The starting design was a helical minibinder of 64 residues, set against the MgtE intracellular N domain protein from Methyloligella.

Target: MAVSLNGLNVLGKISGNSKVFSDIKPDADKQARSLVVKQIKAKPELDSVRAVKKAVGPSAFDSIIDGMSDAEIRTLLNKMDPHNKELRQARPAARRDHLRALTAGRAKIVQPPETEPKKRPAKPKPRRTLDLESMKAKAKGKR

Starting design: SIDPTFEIFVKKVLKYMAKKIRASSKALAAGSKEVQEVLAAAEALAGGDDDDDDDLDDFIDKFF

Folding the sequences together gives this model.
């Protein structure tokens, strides 16, 4: 646990100082990506993922998120934020951004709904395709 | 639950990276305080290799 987070911090330091570590930086990035992905998949709890981000550094973490497939991100979000129905309709980029927002504290895990739908809407709206055109065509022209 | 194989992976990676730092003539020629601190941290976290094998038995118990 402490060894795991401190180890990610060491890799993040190597990645962050590319002037001095330029010849080993590709190795460090590869290993950091593998370890971060393994850890967050094994323990997809928001607090744990935030600890990983803090340890490896936000820049390195964001790069790792950029390298993950949408399928991997969906799997993580299904475990981390299972009650967020908006994620099912989201585009891949929006899911990726939501994962970033969760880890940055800009978003929160959706709580399970406690209230039931009590009322049913009584009025489904019919489809009307051309009705409005004649009402608007008569803009001011003449008095 | 905790995944003990992750700690083993981290230690193995840190031992590898410490070897890479020690083999890097560019990092050693820089001789900066940061290089020394990063190397020392990696070696301290990798620790002694001989004692970490005990965690493998925990992994088997949890996995099966």
């Amino acid at each position: 646990m402490a060894v795991s987070l401190n180890g990610l911090n060491v890799l993040g330091k190597i990645s962050g100082n590319s002037k001095v570590f330029s010849d080993i930086k590709p190795d460090a990035d590869k290993q950091a990506r593998s370890l971060v992905v393994k850890q967050i998949k094994a323990k997809p709890e928001l607090d744990s993922v935030r600890a990983v981000k803090k340890a490896v550094g936000p820049s390195a973490f964001d790069s790792i998120i950029d390298g993950m497939s949408d399928a991997e991100i969906r799997t993580l979000l299904n475990k981390m934020d299972p009650h967020n129905k908006e994620l099912r309709q989201a585009r891949p980029a929006a899911r990726r951004d939501h994962l970033r927002a969760l880890t940055a504290g800009r978003a929160k895990i959706v709580q399970p709904p406690e209230t039931e739908p009590k009322k049913r809407p009584a009025k489904p709206k019919p489809r009307r395709t051309l009705d409005l055109e004649s009402m608007k065509a008569k803009a001011k022209g003449k008095r | 639950s905790i995944d003990p194989t992750f700690e083993i992976f981290v230690k193995k990676v840190l031992k590898y990276m410490a070897k890479k730092i020690r083999a890097s003539s560019k990092a050693l020629a820089a001789g900066s305080k940061e290089v020394q601190e990063v190397l020392a941290a990696a070696e301290a976290l990798a620790g002694g290799d001989d004692d970490d094998d005990d965690d493998l038995d925990d992994f088997i118990d949890k996995f099966f």

The binder's first helix lay along the target, presenting Phe6, Val10, Val13, Leu14, Met17 and Ile21 to a largely nonpolar surface. Its second and third helices gathered around the target's Val20 and Phe21, and the third ran on toward the target's Val3. All structures and outcomes here are a model's predictions, plausible but untested by experiment. Each round changed the binder from the incumbent, the best design up to that point.

## Round 1: Val10 and Lys26

With arginine in place of Val10 and asparagine in place of Lys26, the target was predicted to be bound less well than by the starting design, which stayed the incumbent. No reliable pose emerged. Val10 had rested against the target's Ser4 and Leu35, where a long, charged side chain probably fitted poorly. Lys26 had hydrogen-bonded to the target's Ser22, so either change could have mattered.

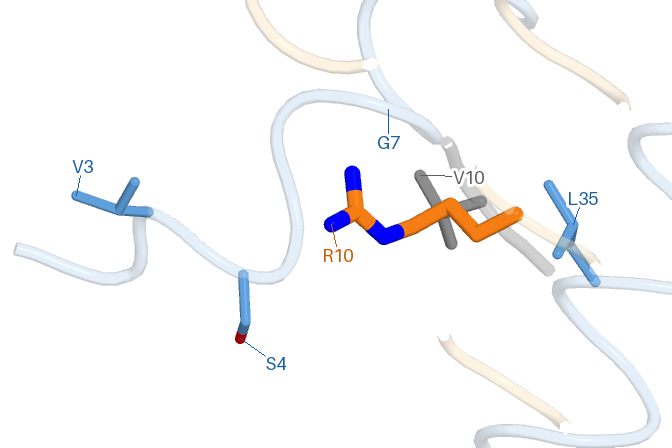
Arginine in place of Val10 near the target's Val3, Ser4, Gly7 and Leu35, with the old side chain gray, the new one orange and target residues blue. Only one of the repeated predictions is pictured each time, with dashes for its possible hydrogen bonds; the text follows the consensus of the predictions, so the two can differ.

## Round 2: Leu14 and Ala30

The binder took glutamine in place of Leu14 and glycine in place of Ala30, and its predicted affinity fell sharply. The model could not place it with confidence. Leu14 had covered the target's Gly7 and Val10, and Ala30 had touched its Val20. A polar amide suits such surfaces poorly, and glycine may also have loosened the second helix.

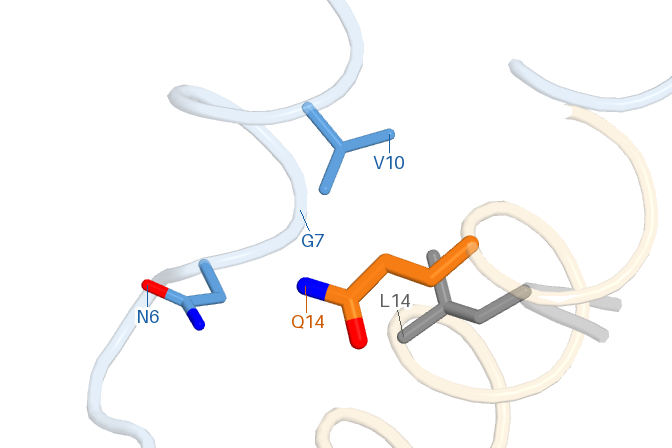
Glutamine in place of Leu14, with the target's Asn6, Gly7 and Val10.

## Round 3: Ala41 and Phe64

With glutamate in place of Ala41 and asparagine in place of Phe64, computed affinity increased. Ala41 had only grazed the target's Val10; glutamate packed against it and formed a salt bridge with the target's Lys13. Phe64 had made no lasting contact, whereas asparagine, whose amide both donates and accepts hydrogen bonds, bonded to the target's Gln31 and Ser34 and lay against its Lys30. The binder's Ile60 also reached Gln31. Both changes were carried forward.

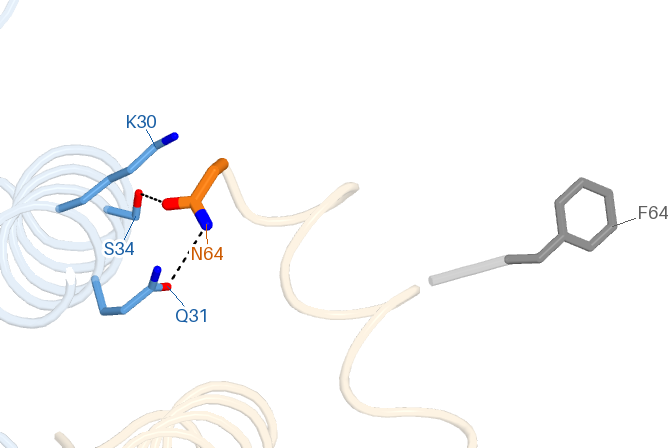
Asparagine in place of Phe64 by the target's Lys30, Gln31 and Ser34, with the old binder laid onto the new pose.

## Round 4: Met17 and Ile60

Lysine in place of Met17, with serine in place of Ile60, brought a large loss in predicted affinity. No dependable pose was found. Met17 had nestled among the target's Ile14, Ile24 and Ala28, where burying a charge would probably be costly. Serine also removed most of the side chain that had met the target's Gln31.

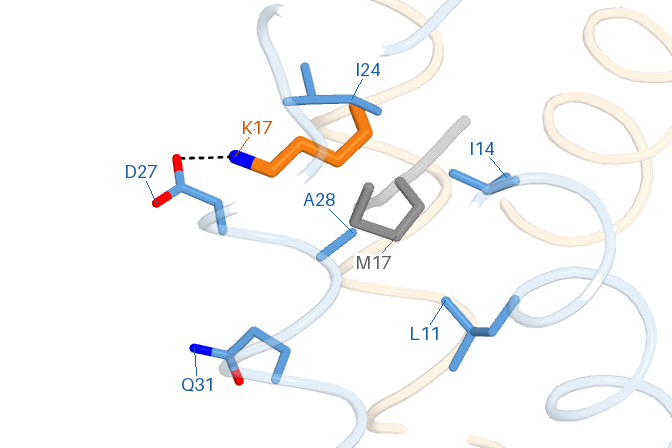
Lysine in place of Met17, with the target's Leu11, Ile14, Ile24, Asp27, Ala28 and Gln31.

## Round 5: Asp3, Leu14, Ala27 and Glu41

A variant was built with glutamine in place of Asp3, aspartate in place of Leu14, valine in place of Ala27 and isoleucine in place of Glu41. It was modelled as much the weaker binder, and its position was uncertain. Aspartate put a charge where leucine had covered nonpolar surface, isoleucine could not pair with the target's Lys13, and valine may have crowded its Phe21. Asp3 had hardly met the target.

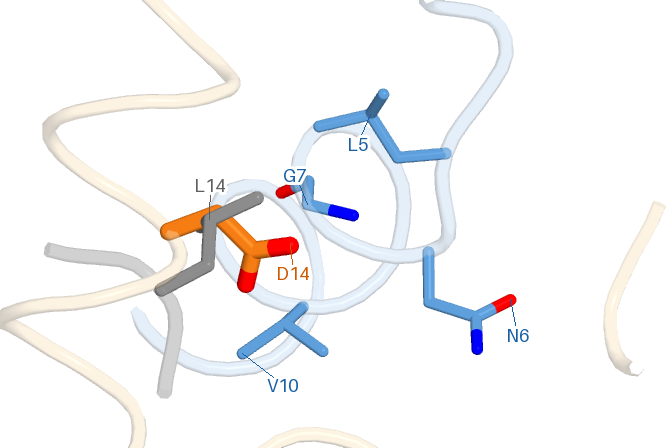
Aspartate in place of Leu14, with the target's Leu5, Asn6, Gly7 and Val10.

## Round 6: Phe6, Lys20, Lys26 and Ala30

With leucine in place of Phe6, arginine in place of Lys20, aspartate in place of Lys26 and glycine in place of Ala30, the target was expected to be bound less well. Phe6 had spanned the target's Ser4, Leu8, Leu35 and Gln39; the smaller leucine reached only its Lys38 and Gln39. Aspartate sat near the like-charged Asp23 of the target, and glycine lost the target's Val20. These costs apparently outweighed arginine's added contacts with the target's Asp23 backbone and Ile24.

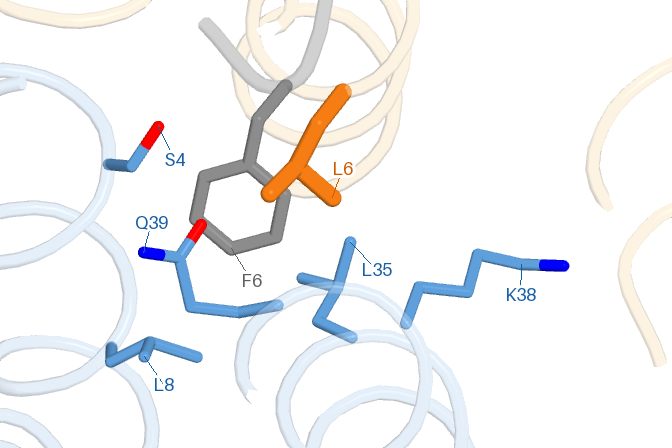
Leucine in place of Phe6, with the target's Ser4, Leu8, Leu35, Lys38 and Gln39.

## Round 7: Glu7 and Lys11

The first helix received leucine in place of Glu7 and tyrosine in place of Lys11, and modelled affinity fell. Both positions still touched the target's Val3, so greater hydrophobicity bought no new partner. Meanwhile the binder's Phe6, Val10 and Leu45 each lost a contact, suggesting a small shift in seating.

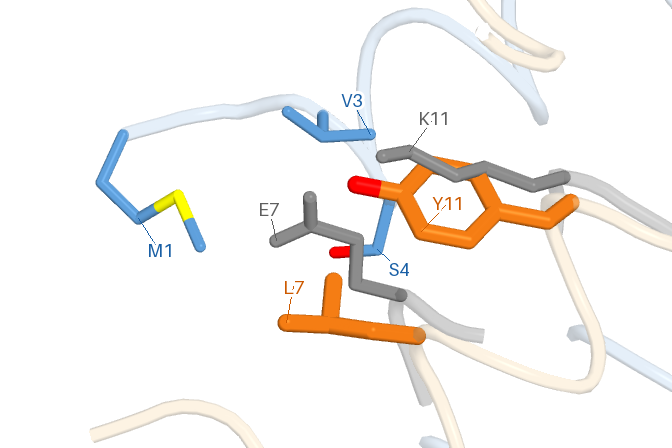
Leucine in place of Glu7 and tyrosine in place of Lys11, with the target's Met1, Val3 and Ser4.

## Round 8: Leu45 and Asn64

With tryptophan in place of Leu45 and valine in place of Asn64, predicted affinity decreased. Tryptophan extended leucine's contacts with the target's Val3 and Asn6 to Ser4 and Gly7, but the binder's Glu7 and Lys11 came away from Val3. Valine, having no polar side-chain atoms, gave up the hydrogen bonds to the target's Gln31 and Ser34.

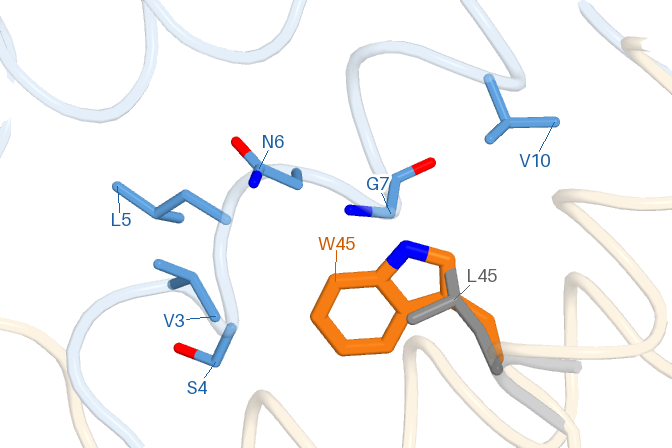
Tryptophan in place of Leu45, with the target's Val3, Ser4, Leu5, Asn6, Gly7 and Val10.

## Round 9: Phe9 and Phe63

Methionine in place of Phe9, with leucine in place of Phe63, gave a gain in computed affinity. The contacts did not explain it: position 9 still met the target's Lys38, and position 63 its Ser34, Leu35 and Lys38. Perhaps two slimmer side chains shared that space more easily than two rings. This variant became the incumbent.

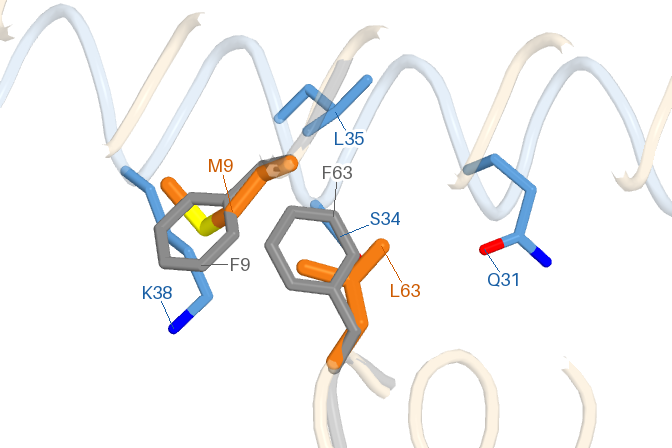
Leucine in place of Phe63 and methionine in place of Phe9, with the target's Gln31, Ser34, Leu35 and Lys38.

## Round 10: Tyr16 and Val38

The variant with methionine in place of Tyr16 and glutamine in place of Val38 was predicted to be a far weaker binder. Methionine kept contact with the target's Gln31 but lost tyrosine's hydrogen bond to its Asp27. Valine had fitted against the target's Lys13, Ile14 and Phe21; glutamine lost Ile14 and brought polarity to a greasy patch. The nearby Glu41 salt bridge also broke.

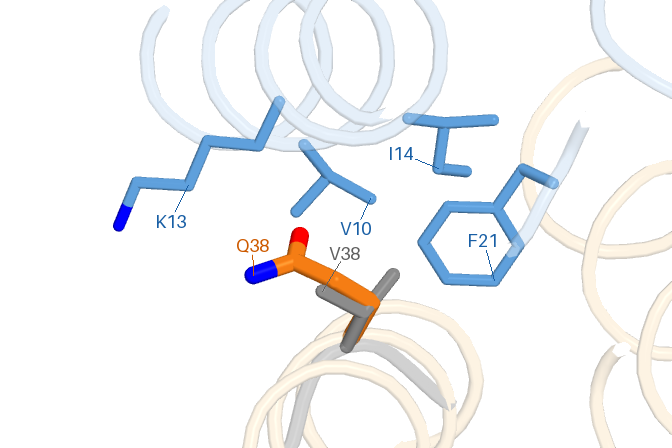
Glutamine in place of Val38, with the target's Val10, Lys13, Ile14 and Phe21.

## Round 11: Lys20 and Leu45

With arginine in place of Lys20 and phenylalanine in place of Leu45, the target was expected to be held less tightly. Arginine kept the salt bridge to the target's Asp27, and phenylalanine added its Gly7 and Val10. Yet the binder's Glu7 and Lys11 again left the target's Val3, as they had with tryptophan, suggesting that a ring at position 45 displaced its neighbours' contacts.

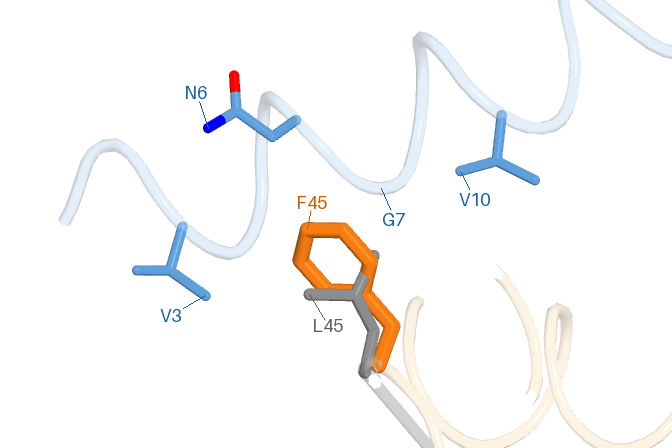
Phenylalanine in place of Leu45, with the target's Val3, Asn6, Gly7 and Val10.

## Round 12: Glu7 and Tyr16

The binder was given serine in place of Glu7 and lysine in place of Tyr16, and predicted affinity dropped steeply. Serine scarcely reached the target's Val3. Lysine formed a salt bridge with the target's Asp27 but lost the ring's packing on Asp27 and Gln31. The binder's Met17, Ile60 and Leu63 each lost a contact too, so the new charge pair seemed a poor trade.

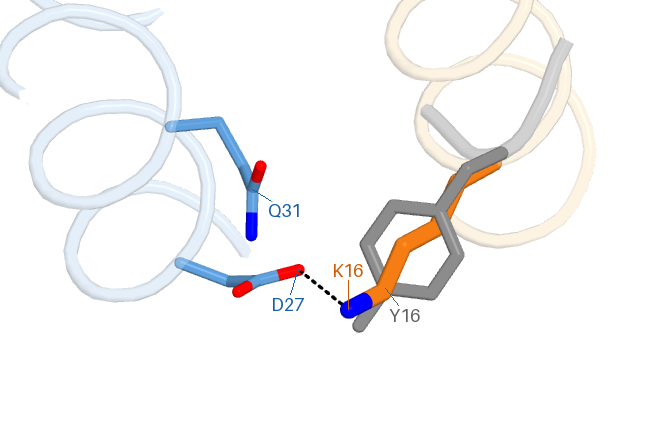
Lysine in place of Tyr16, with the target's Asp27 and Gln31.

## Round 13: Thr5, Lys19, Ser25 and Lys26

With lysine in place of Thr5, arginine in place of Lys19, proline in place of Ser25 and valine in place of Lys26, modelled affinity increased. Valine exchanged lysine's hydrogen bond to the target's Ser22 for packing on its Val20 and Asp23, and the binder's Ala27 gained a backbone-to-backbone hydrogen bond with Val20. Proline may have steadied the start of the second helix, while positions 5 and 19 stayed clear of the target. All four changes were kept, their separate shares unknown.

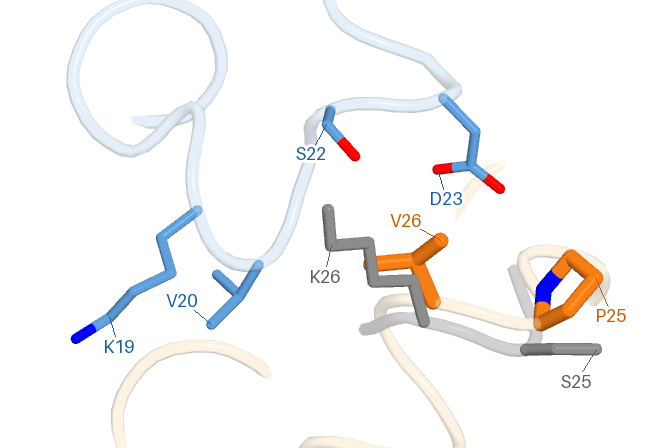
Valine in place of Lys26 and proline in place of Ser25, with the target's Lys19, Val20, Ser22 and Asp23.

## Round 14: Ser1 and Tyr16

Tyrosine in place of Ser1, with lysine in place of Tyr16, produced a large loss in computed affinity. Position 1 gained a backbone hydrogen bond to the target's Lys43, but this time lysine only brushed the target's Asp27. The binder's Met17 again left the target's Ile24, suggesting that Tyr16 had helped to seat its neighbour.

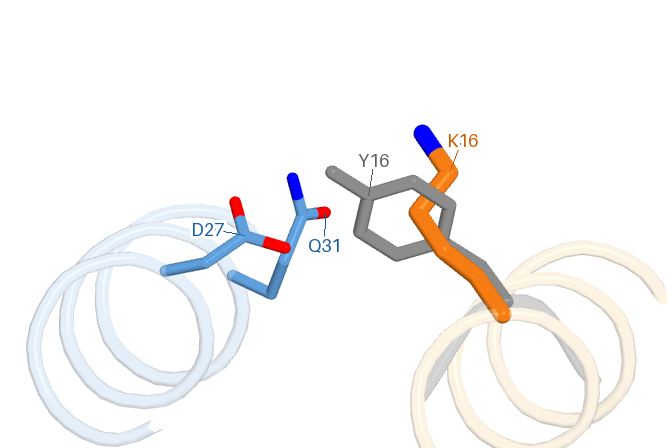
Lysine in place of Tyr16, beside the target's Asp27 and Gln31.

## Round 15: Tyr16 and Leu45

The variant with asparagine in place of Tyr16 and glutamine in place of Leu45 was modelled as weaker than the incumbent. Asparagine hydrogen-bonded to the target's Gln31 but lost its Asp27, and the binder's Asn64 lost both its hydrogen bonds. Glutamine merely skimmed the target's Val3 and Asn6, where leucine had packed.

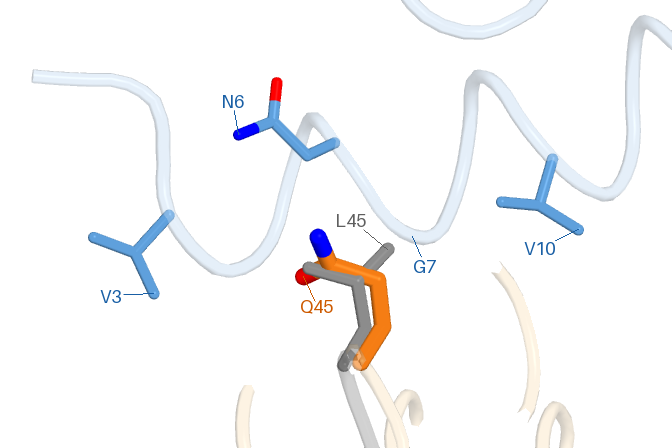
Glutamine in place of Leu45, with the target's Val3, Asn6, Gly7 and Val10.

## Round 16: Leu28 and Asp55

With lysine in place of Leu28 and glutamate in place of Asp55, the target was predicted to be bound better, and both changes were kept. Neither position contacted the target steadily before or after, although the binder's Lys11 regained the target's Val3. Any benefit was probably indirect, since glutamate favors a helix more than aspartate does and lysine tolerates water better than leucine.

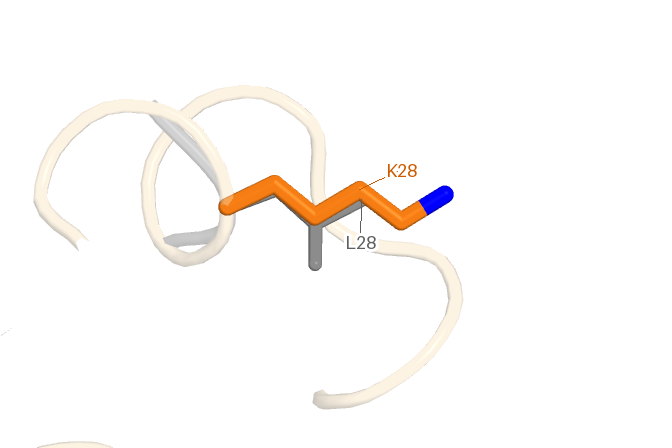
Lysine in place of Leu28, with no target residue close enough to be drawn.

## The final design

The best design combined the changes of rounds 3, 9, 13 and 16. It had a confidently modelled interface and was predicted to bind far better than the start.

Final design: SIDPKFEIMVKKVLKYMARKIRASPVAKAAGSKEVQEVLAEAEALAGGDDDDDDELDDFIDKLN

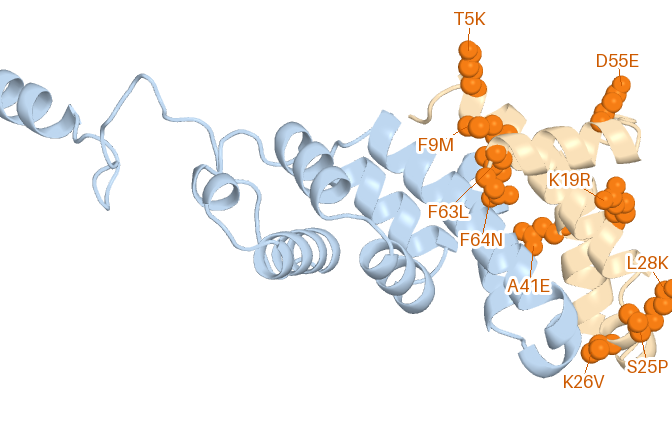
The whole final complex, with the target pale blue, the binder pale orange and side chains that differ from the start as orange spheres.

Because changes always came in groups, the preferences at single positions remained inferences. The predictions favored a nonpolar core of binder residues: Phe6 and Val10 against the target's Leu35, Leu14 over its Gly7 and Val10, Met17 between its Ile14 and Ile24, and Val38 against its Ile14 and Phe21. Small nonpolar side chains at binder positions 26, 27 and 30 suited the target's Val20 and Phe21, and medium-sized ones at 9, 45 and 63 fared better than rings.

Around that core, the predictions favored matched polar partners: the binder's Tyr16 and Lys20 for the target's Asp27, Glu41 for its Lys13, and Asn64 for its Gln31 and Ser34. They disfavored charged or polar groups in the core, glycine at binder position 30, an acid beside the target's Asp23, and every tested replacement of the binder's Tyr16 or Leu45.